How can a small helical protein grip a surface that mixes acidic side chains with small nonpolar patches? Carboxylates need water or polar partners, while the patches between them favor being covered. This site on a bacterial CENP-V/GFA domain-containing protein poses that problem to an 80-residue minibinder.

Target sequence: MGKLIKGGCLCKKIRYKACAEPKWISICHCRMCQKAYGNTSATFVAFDAGQLEFTSGLPKYFQSSEIAKRGFCSECGSPIVFSYQSVDAVFIGTLDDPENWQPNGVHLGIESQIPWDIIHDDLPQHRTEDDPDFIAAGSK

Starting binder: QSKKERVRRANERYTRRSKRVSERLRKEYNKAKAEQRAKGSGEESEKALAKIREKYRKKFIKEFLKVMEDHKKDEHKINN

Co-folded model of the target and the binder:
């Protein structure tokens, strides 16, 4: 049985759901994600087009490149979604039950990993220049 | 076909087209990088690699914009 995934922003103005298993769950350590989200890394839970549905409110978007945008709550500032082409990826911390989901993809942007933020898993680790999809989504 | 089913099929095409572009350009980019690295190392090689990165950044943007435009056309047809 597929799990119903729900989440939203801090102030609850924005709520979303997905009735599909995530496409991938990956961690980005690049400088762009560090600055955009004010954290040492960002963990994304990705869905294919049409699988993520906003049930209350809508994010405000910052168009970060020609093909990518970053959605956030304009009331409370919570980062909600990173959209790149046909993929909508929410932050794992905005899920109602984040403990039910474990990264299974890759670490991106490893050249910018903060040295004391230790990686404890065996997931593949990629530099930004070695991920051409990331190259297209924006520049440093 | 119902509107719901047409939306689902359009999203599946969008996903499939996006994946096809990504997979092809990834292979081309990795090949171009490998060929350049085989010619040597040093400052000139790093400058050439930077040009390859910019070339493929532009190619990805151009081709993904086409996929996004095709998806918008599919959505328009569904709503008419």
């Amino acid at each position: 049985m597929g799990k119903l995934i729900k989440g939203g922003c801090l102030c609850k103005k924005i709520r979303y759901k997905a009735c599909a298993e995530p496409k991938w769950i990956s961690i980005c350590h690049c400088r762009m994600c560090q600055k955009a989200y004010g954290n040492t890394s960002a963990t994304f839970v990705a869905f294919d087009a049409g699988q993520l549905e906003f049930t209350s409110g809508l994010p405000k978007y910052f168009q970060s490149s020609e093909i990518a945008k970053r959605g956030f709550c304009s009331e409370c500032g919570s980062p909600i979604v990173f959209s790149y082409q046909s993929v909508d990826a929410v932050f794992i911390g905005t899920l109602d039950d984040p403990e039910n989901w474990q990264p299974n993809g890759v670490h991106l942007g490893i050249e910018s990993q903060i040295p004391w933020d230790i990686i404890h898993d065996d997931l593949p680790q990629h530099r930004t220049e070695d991920d051409p999809d990331f190259i297209a989504a924006g520049s440093k | 076909q119902s509107k719901k089913e047409r939306v689902r099929r359009a999203n599946e095409r969008y996903t499939r087209r996006s994946k096809r572009v990504s997979e092809r350009l990834r292979k081309e980019y990795n090949k171009a990088k490998a060929e350049q690295r085989a010619k040597g190392s040093g400052e000139e090689s790093e400058k050439a690699l930077a040009k390859i990165r910019e070339k493929y950044r532009k190619k990805f943007i151009k081709e993904f914009l086409k996929v996004m435009e095709d998806h918008k056309k599919d959505e328009h047809k569904i709503n008419n």

All structures and outcomes here are computed, and none is measured at the bench. Each mutant is made from and compared with the baseline, the best design so far.

## Mutant 1

On binder helix 1, Tyr14 touches target Ala49, Gln85 and Ser86. On helix 2, Arg57 touches target Ile135. Is a mutant with asparagine in place of both predicted to outperform the baseline?

Result: No, it underperforms badly. No reliable pose emerges. Shorter polar side chains may sacrifice packing, but neither change is tested alone.

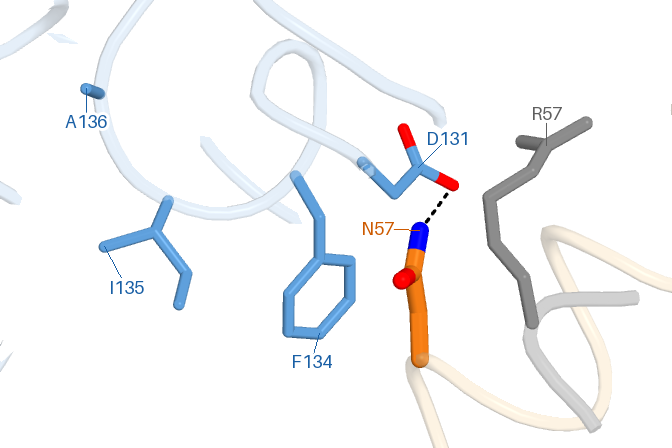
Asparagine (orange) in place of Arg57 (gray), with target Asp131, Phe134, Ile135 and Ala136 (blue). The close-ups each come from a single predicted structure, whose polar contacts are dashed; some don't hold up in repeat predictions, and the text doesn't count them.

## Mutant 2

Binder Tyr14 also hydrogen-bonds to the backbone of target Gln85. Is predicted binding worse with phenylalanine in its place?

Result: No, it is better, and Phe14 joins the baseline. The ring keeps all three packing partners without the hydrogen bond. Perhaps that bond does not repay the cost of stripping water from the hydroxyl.

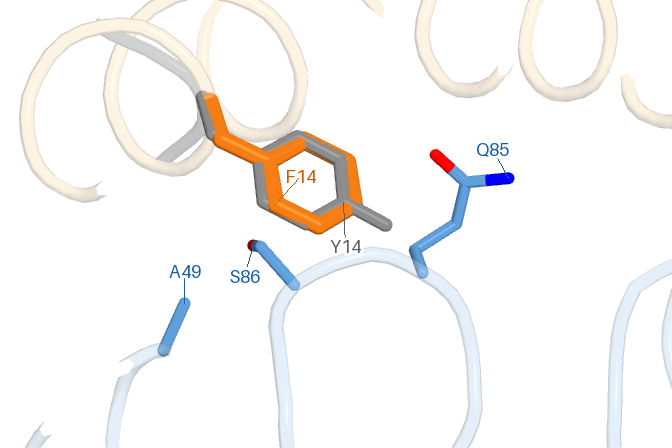
Phenylalanine in place of Tyr14, with target Ala49, Gln85 and Ser86.

## Mutant 3

Binder Tyr29 hydrogen-bonds to the target's Glu129 backbone and covers Pro132 and Ile135. Binder Phe64 meets target Ile67 and Gln85. Does asparagine in place of Tyr29, with tyrosine in place of Phe64, improve, impair or maintain predicted binding?

Result: It likely impairs it severely. The binder cannot be placed with confidence. Losing the ring at 29 or burying a hydroxyl at 64 could be responsible.

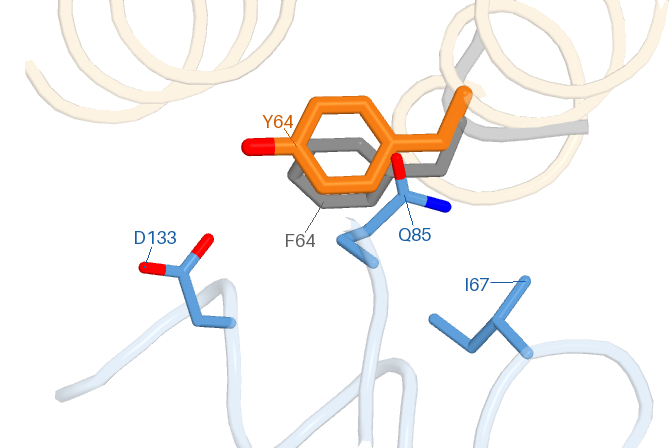
Tyrosine in place of Phe64, overlaid on the earlier pose, with target Ile67, Gln85 and Asp133.

## Mutant 4

Binder Thr15 rests against target Asp48. Does valine in its place make a poorer binder in the model?

Result: No, an equivalent one, so Thr15 stays. The similarly shaped valine still meets Asp48, suggesting the hydroxyl adds little. Binder Phe60 loses contact with target Asp133.

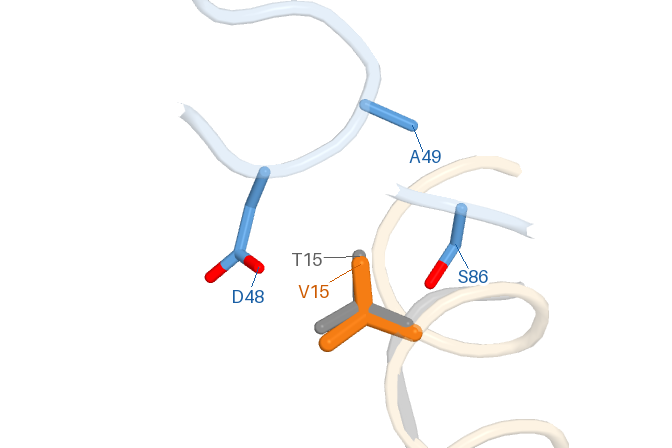
Valine in place of Thr15, with target Asp48, Ala49 and Ser86.

## Mutant 5

Binder Ile61 touches target Glu66 and Ala136, and binder Phe64 touches target Ile67 and Gln85. With methionine in place of both, does predicted binding go down?

Result: Yes, it drops steeply, leaving no dependable pose. Two flexible chains may define the face of helix 2 less well than a branched chain and a ring.

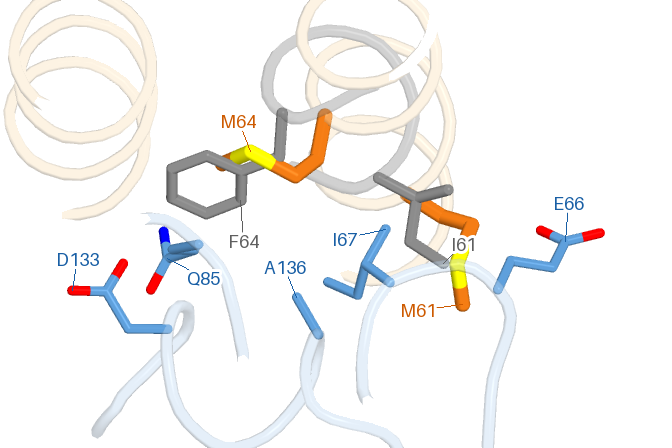
Methionine in place of Ile61 and Phe64, with target Glu66, Ile67, Gln85 and Ala136.

## Mutant 6

Binder Lys33 forms a salt bridge with target Asp130, while binder Phe60 covers target Pro132, Asp133 and Ala136. How do arginine in place of Lys33 and valine in place of Phe60 affect predicted affinity?

Result: It increases, and both changes are kept. Arg33 engages the charge and backbone of target Glu129, and Val60 retains Pro132 and Ala136. Binder Ser22 gains a hydrogen bond to target Gln85, while binder Ser18 loses one to target Ser86. Arginine's multiple donors or valine's compactness may help, but their shares are unknown.

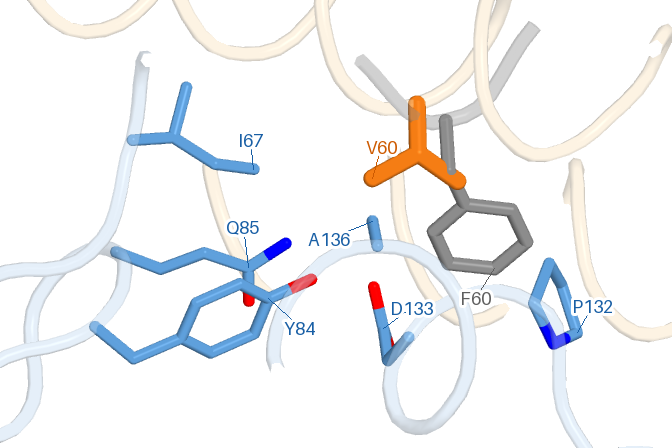
Valine in place of Phe60, with target Pro132, Asp133 and Ala136.

## Mutant 7

Binder Thr15 now only grazes target Asp48, Ala49 and Ser86. Is valine in its place expected to outperform this baseline?

Result: No, performance is on par, and Thr15 remains. Valine contacts Asp48 and binder Ser18 regains its bond to Ser86, without evident benefit.

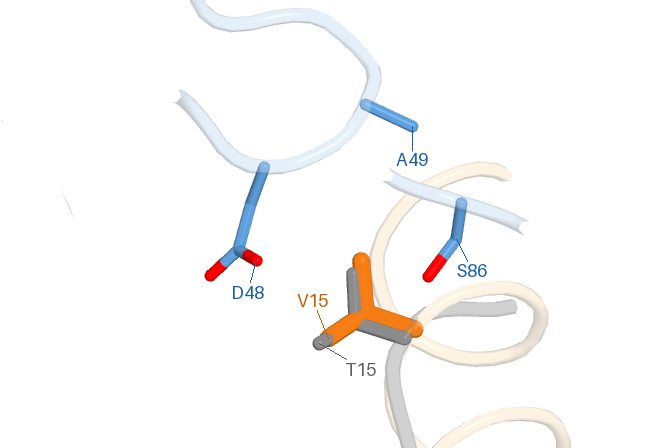
Valine in place of Thr15, beside target Asp48, Ala49 and Ser86.

## Mutant 8

Binder Tyr29 spans target Glu129, Asp131, Pro132 and Ile135, and binder Ile61 meets target Glu66 and Ile67. Is predicted binding worse with isoleucine in place of Tyr29 and threonine in place of Ile61?

Result: Yes, far worse, and the pose is uncertain. Isoleucine cannot supply tyrosine's hydrogen bond, and threonine offers less nonpolar surface. Either could matter.

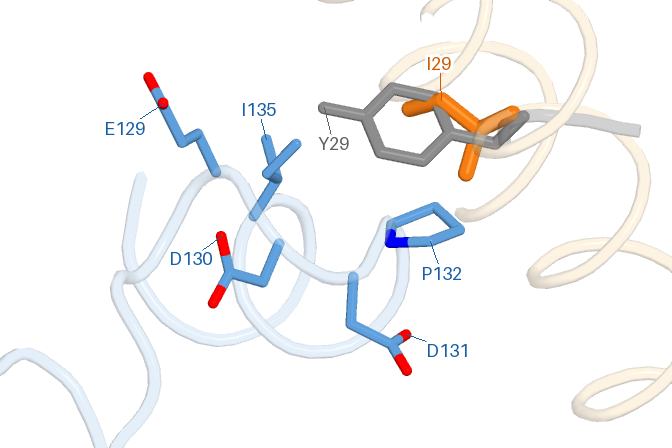
Isoleucine in place of Tyr29, overlaid on the earlier pose, with target Glu129, Asp131, Pro132 and Ile135.

## Mutant 9

Lys47, on binder helix 2, has no lasting target contact. Does alanine in its place improve, impair or maintain predicted binding?

Result: It likely maintains it, and Lys47 stays. Binder Leu65 gains contact with target Glu66, but alanine finds no steady partner either, probably explaining the indifference.

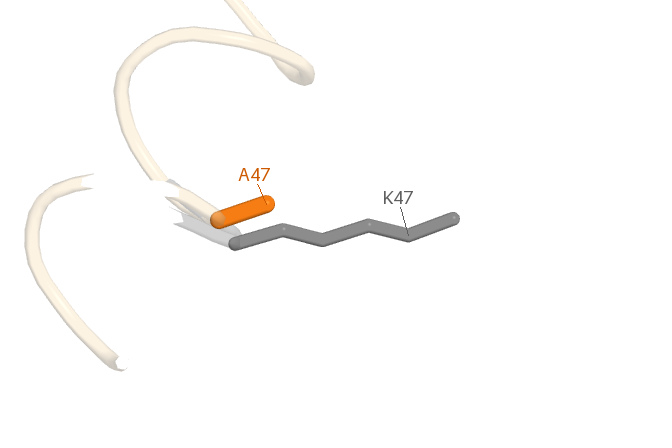
Alanine in place of Lys47, with no target residue near enough to draw.

## Mutant 10

Binder Val60 sits against target Pro132 and Ala136, and binder Leu65 against target Ile67. Do tryptophan in place of Val60 and tyrosine in place of Leu65 make a poorer binder in the model?

Result: Yes, a much poorer one. Trp60 adds contact with target Asp133 and a hydrogen bond to target Tyr84, but Tyr65 only brushes target Glu66 and Ile67. Binder Arg26 and Tyr29 lose target Asp131, suggesting that the added bulk disturbs the fit.

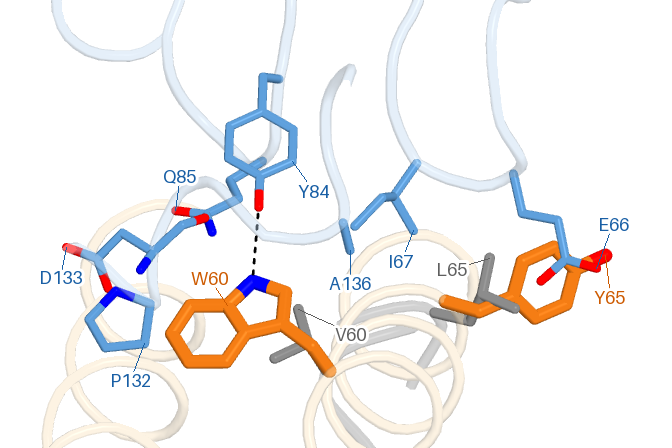
Tryptophan in place of Val60 and tyrosine in place of Leu65, with target Glu66, Ile67, Tyr84 and Pro132.

## Mutant 11

Binder Phe64 lies against target Ile67 and Gln85. With valine in its place, does predicted binding go down?

Result: No, it holds steady, and the baseline stands. Valine reaches both partners, so the ring appears dispensable.

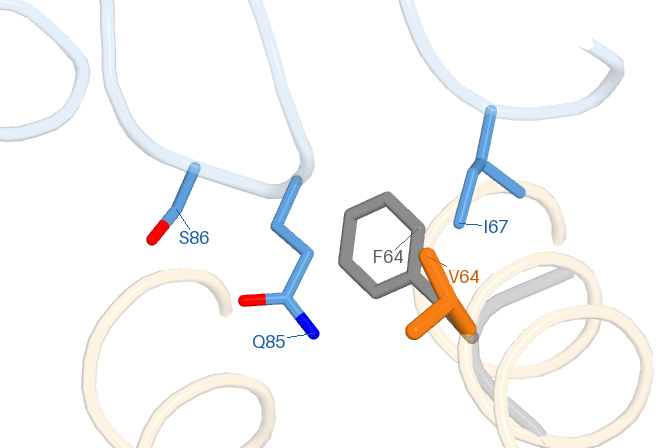
Valine in place of Phe64, with target Ile67, Gln85 and Ser86.

## Mutant 12

Binder Leu25 skims target Pro132, and binder Ile61 contacts target Glu66 and Ile67. How do tyrosine in place of Leu25 and arginine in place of Ile61 affect predicted affinity?

Result: It decreases. Tyr25 remains marginal, while Arg61 switches to hydrogen bonds with the target backbone at Ala136, Gly138 and Lys140. These may not compensate for the packing it abandons, though Tyr25 could also contribute.

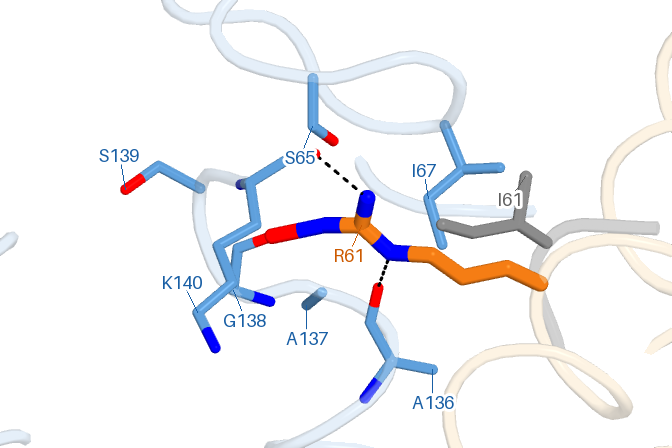
Arginine in place of Ile61, with target Ile67, Ala136, Gly138 and Lys140.

## Mutant 13

Ser18, on binder helix 1, lightly touches target Gln85 and Ser86. Is lysine in its place predicted to outperform the baseline?

Result: No, it falls far short. Lys18 hydrogen-bonds to the Gln85 backbone, while binder Arg53 loses its salt bridge to target Glu129. Crowding is possible, but the contacts do not explain so large a loss.

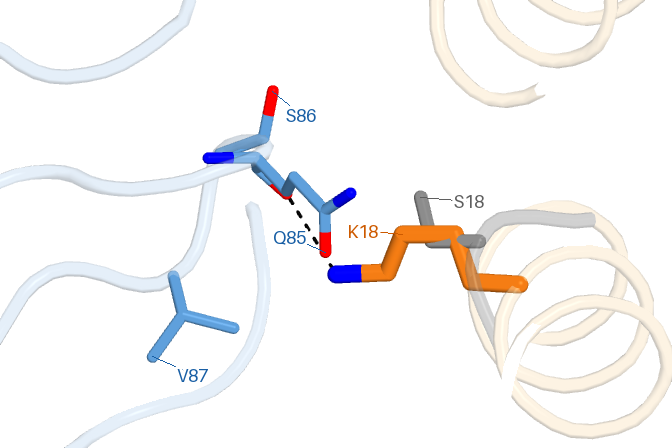
Lysine in place of Ser18, with target Gln85, Ser86 and Val87.

## Mutant 14

Binder Phe64 contacts target Ile67 and Gln85, and binder Met68 just reaches Ile67. Is predicted binding worse with glutamine in place of Phe64 and aspartate in place of Met68?

Result: Yes, much worse. Gln64 keeps both partners and hydrogen-bonds to Gln85, while binder Ser22 loses its bond there. Asp68 grazes Ile67, and a carboxylate beside that nonpolar residue may be costly.

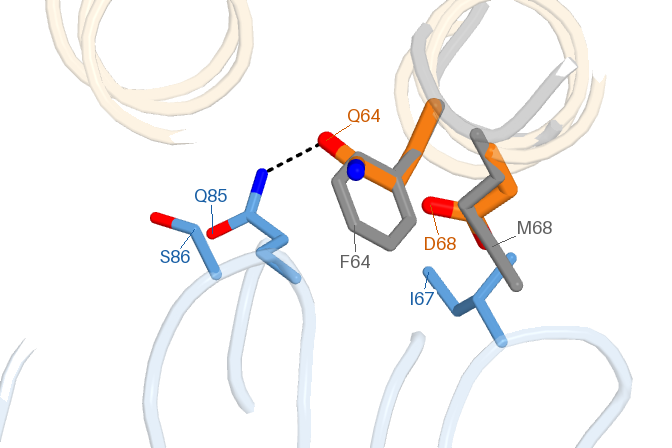
Glutamine in place of Phe64 and aspartate in place of Met68, with target Ile67, Gln85 and Ser86.

## Mutant 15

Binder Phe64 offers target Ile67 and Gln85 only packing. Does glutamine in its place, alone, improve, impair or maintain predicted binding?

Result: It likely improves it, and Gln64 enters the baseline. The packing survives, and an added hydrogen bond to Gln85 plausibly supplies the gain. This implicates Asp68 in the preceding loss.

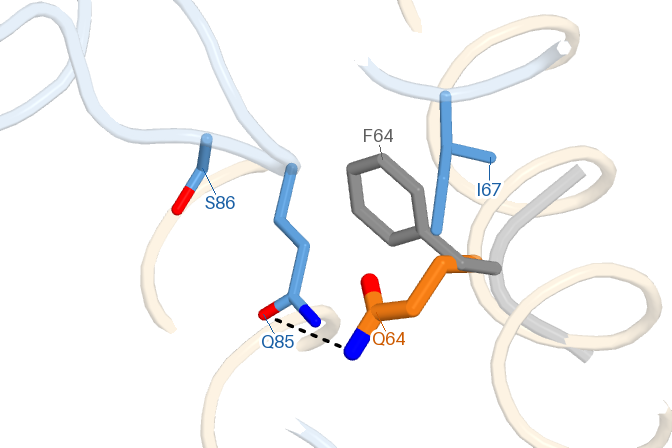
Glutamine in place of Phe64, with target Ile67, Gln85 and Ser86.

## Mutant 16

Binder Ser22 hydrogen-bonds to target Gln85 and Asp133, and binder Met68 leans on target Ile67. Do glutamate in place of Ser22 and phenylalanine in place of Met68 make a poorer binder in the model?

Result: Yes, far poorer, with no trustworthy pose. Glutamate may repel Asp133, or the rigid ring may fit badly.

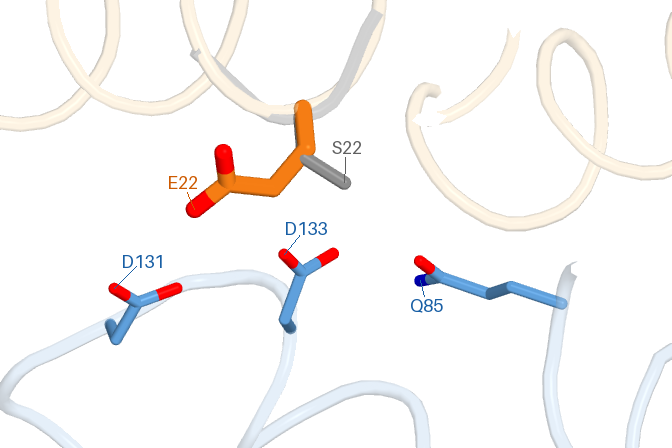
Glutamate in place of Ser22, overlaid on the earlier pose, with target Gln85, Asp131 and Asp133.

## Mutant 17

Binder Phe14 bridges target Ala49, Gln85 and Ser86. With serine in its place, does predicted binding go down?

Result: Yes, it drops sharply. No convincing pose remains, suggesting that the ring anchors helix 1 against these target loops.

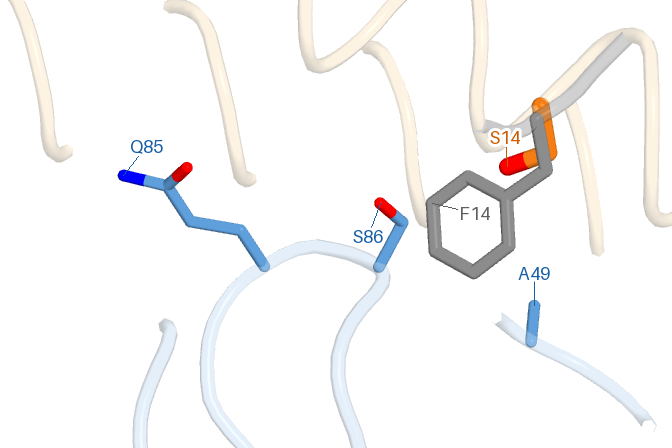
Serine in place of Phe14, overlaid on the earlier pose, with target Ala49, Gln85 and Ser86.

## Mutant 18

Binder Phe14 presents a flat ring to the same three target residues. How does leucine in its place affect predicted affinity?

Result: It decreases. Leucine keeps only target Ser86, and binder Gln64 loses its hydrogen bond to target Gln85, though binder Ser18 gains one. Nonpolar character seems insufficient without the ring's reach.

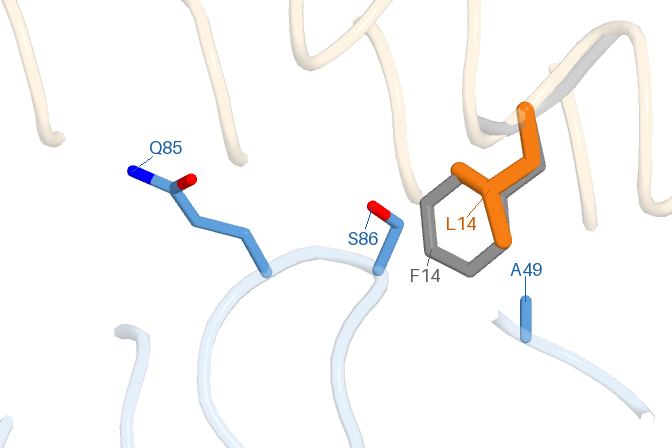
Leucine in place of Phe14, with target Ala49, Gln85 and Ser86.

## The resulting design

The best design carries phenylalanine in place of Tyr14, arginine in place of Lys33, valine in place of Phe60 and glutamine in place of Phe64. Its interface is confidently modelled, and its predicted binding is far better than the starting binder's.

Final binder: QSKKERVRRANERFTRRSKRVSERLRKEYNKARAEQRAKGSGEESEKALAKIREKYRKKVIKEQLKVMEDHKKDEHKINN

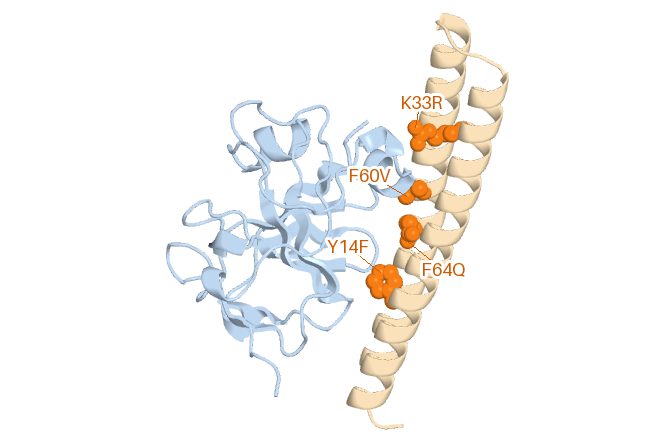
The final complex, with the target pale blue, the binder pale orange and changed side chains as orange spheres.

On binder helix 1, the predictions favor phenylalanine at 14 against the target's loops and a small residue at 18. They also support hydrogen-bonding Ser22 and aromatic Tyr29, though only through paired changes. In the favored design, binder Lys19 and arginines 26, 33, 37 and 53 pair with the target's acidic Asp48, Glu129, Asp131 and Asp133.

On helix 2, they favor glutamine at 64, which both packs and hydrogen-bonds, amid aliphatic side chains at 60, 61, 65 and 68 covering target Pro132, Ala136 and Ile67. They disfavor losing the ring at 14, lysine at 18 and aspartate at 68. Less certainly, they argue against glutamate at 22, replacing Tyr29 or Ile61, and large rings at 60 and 65 together.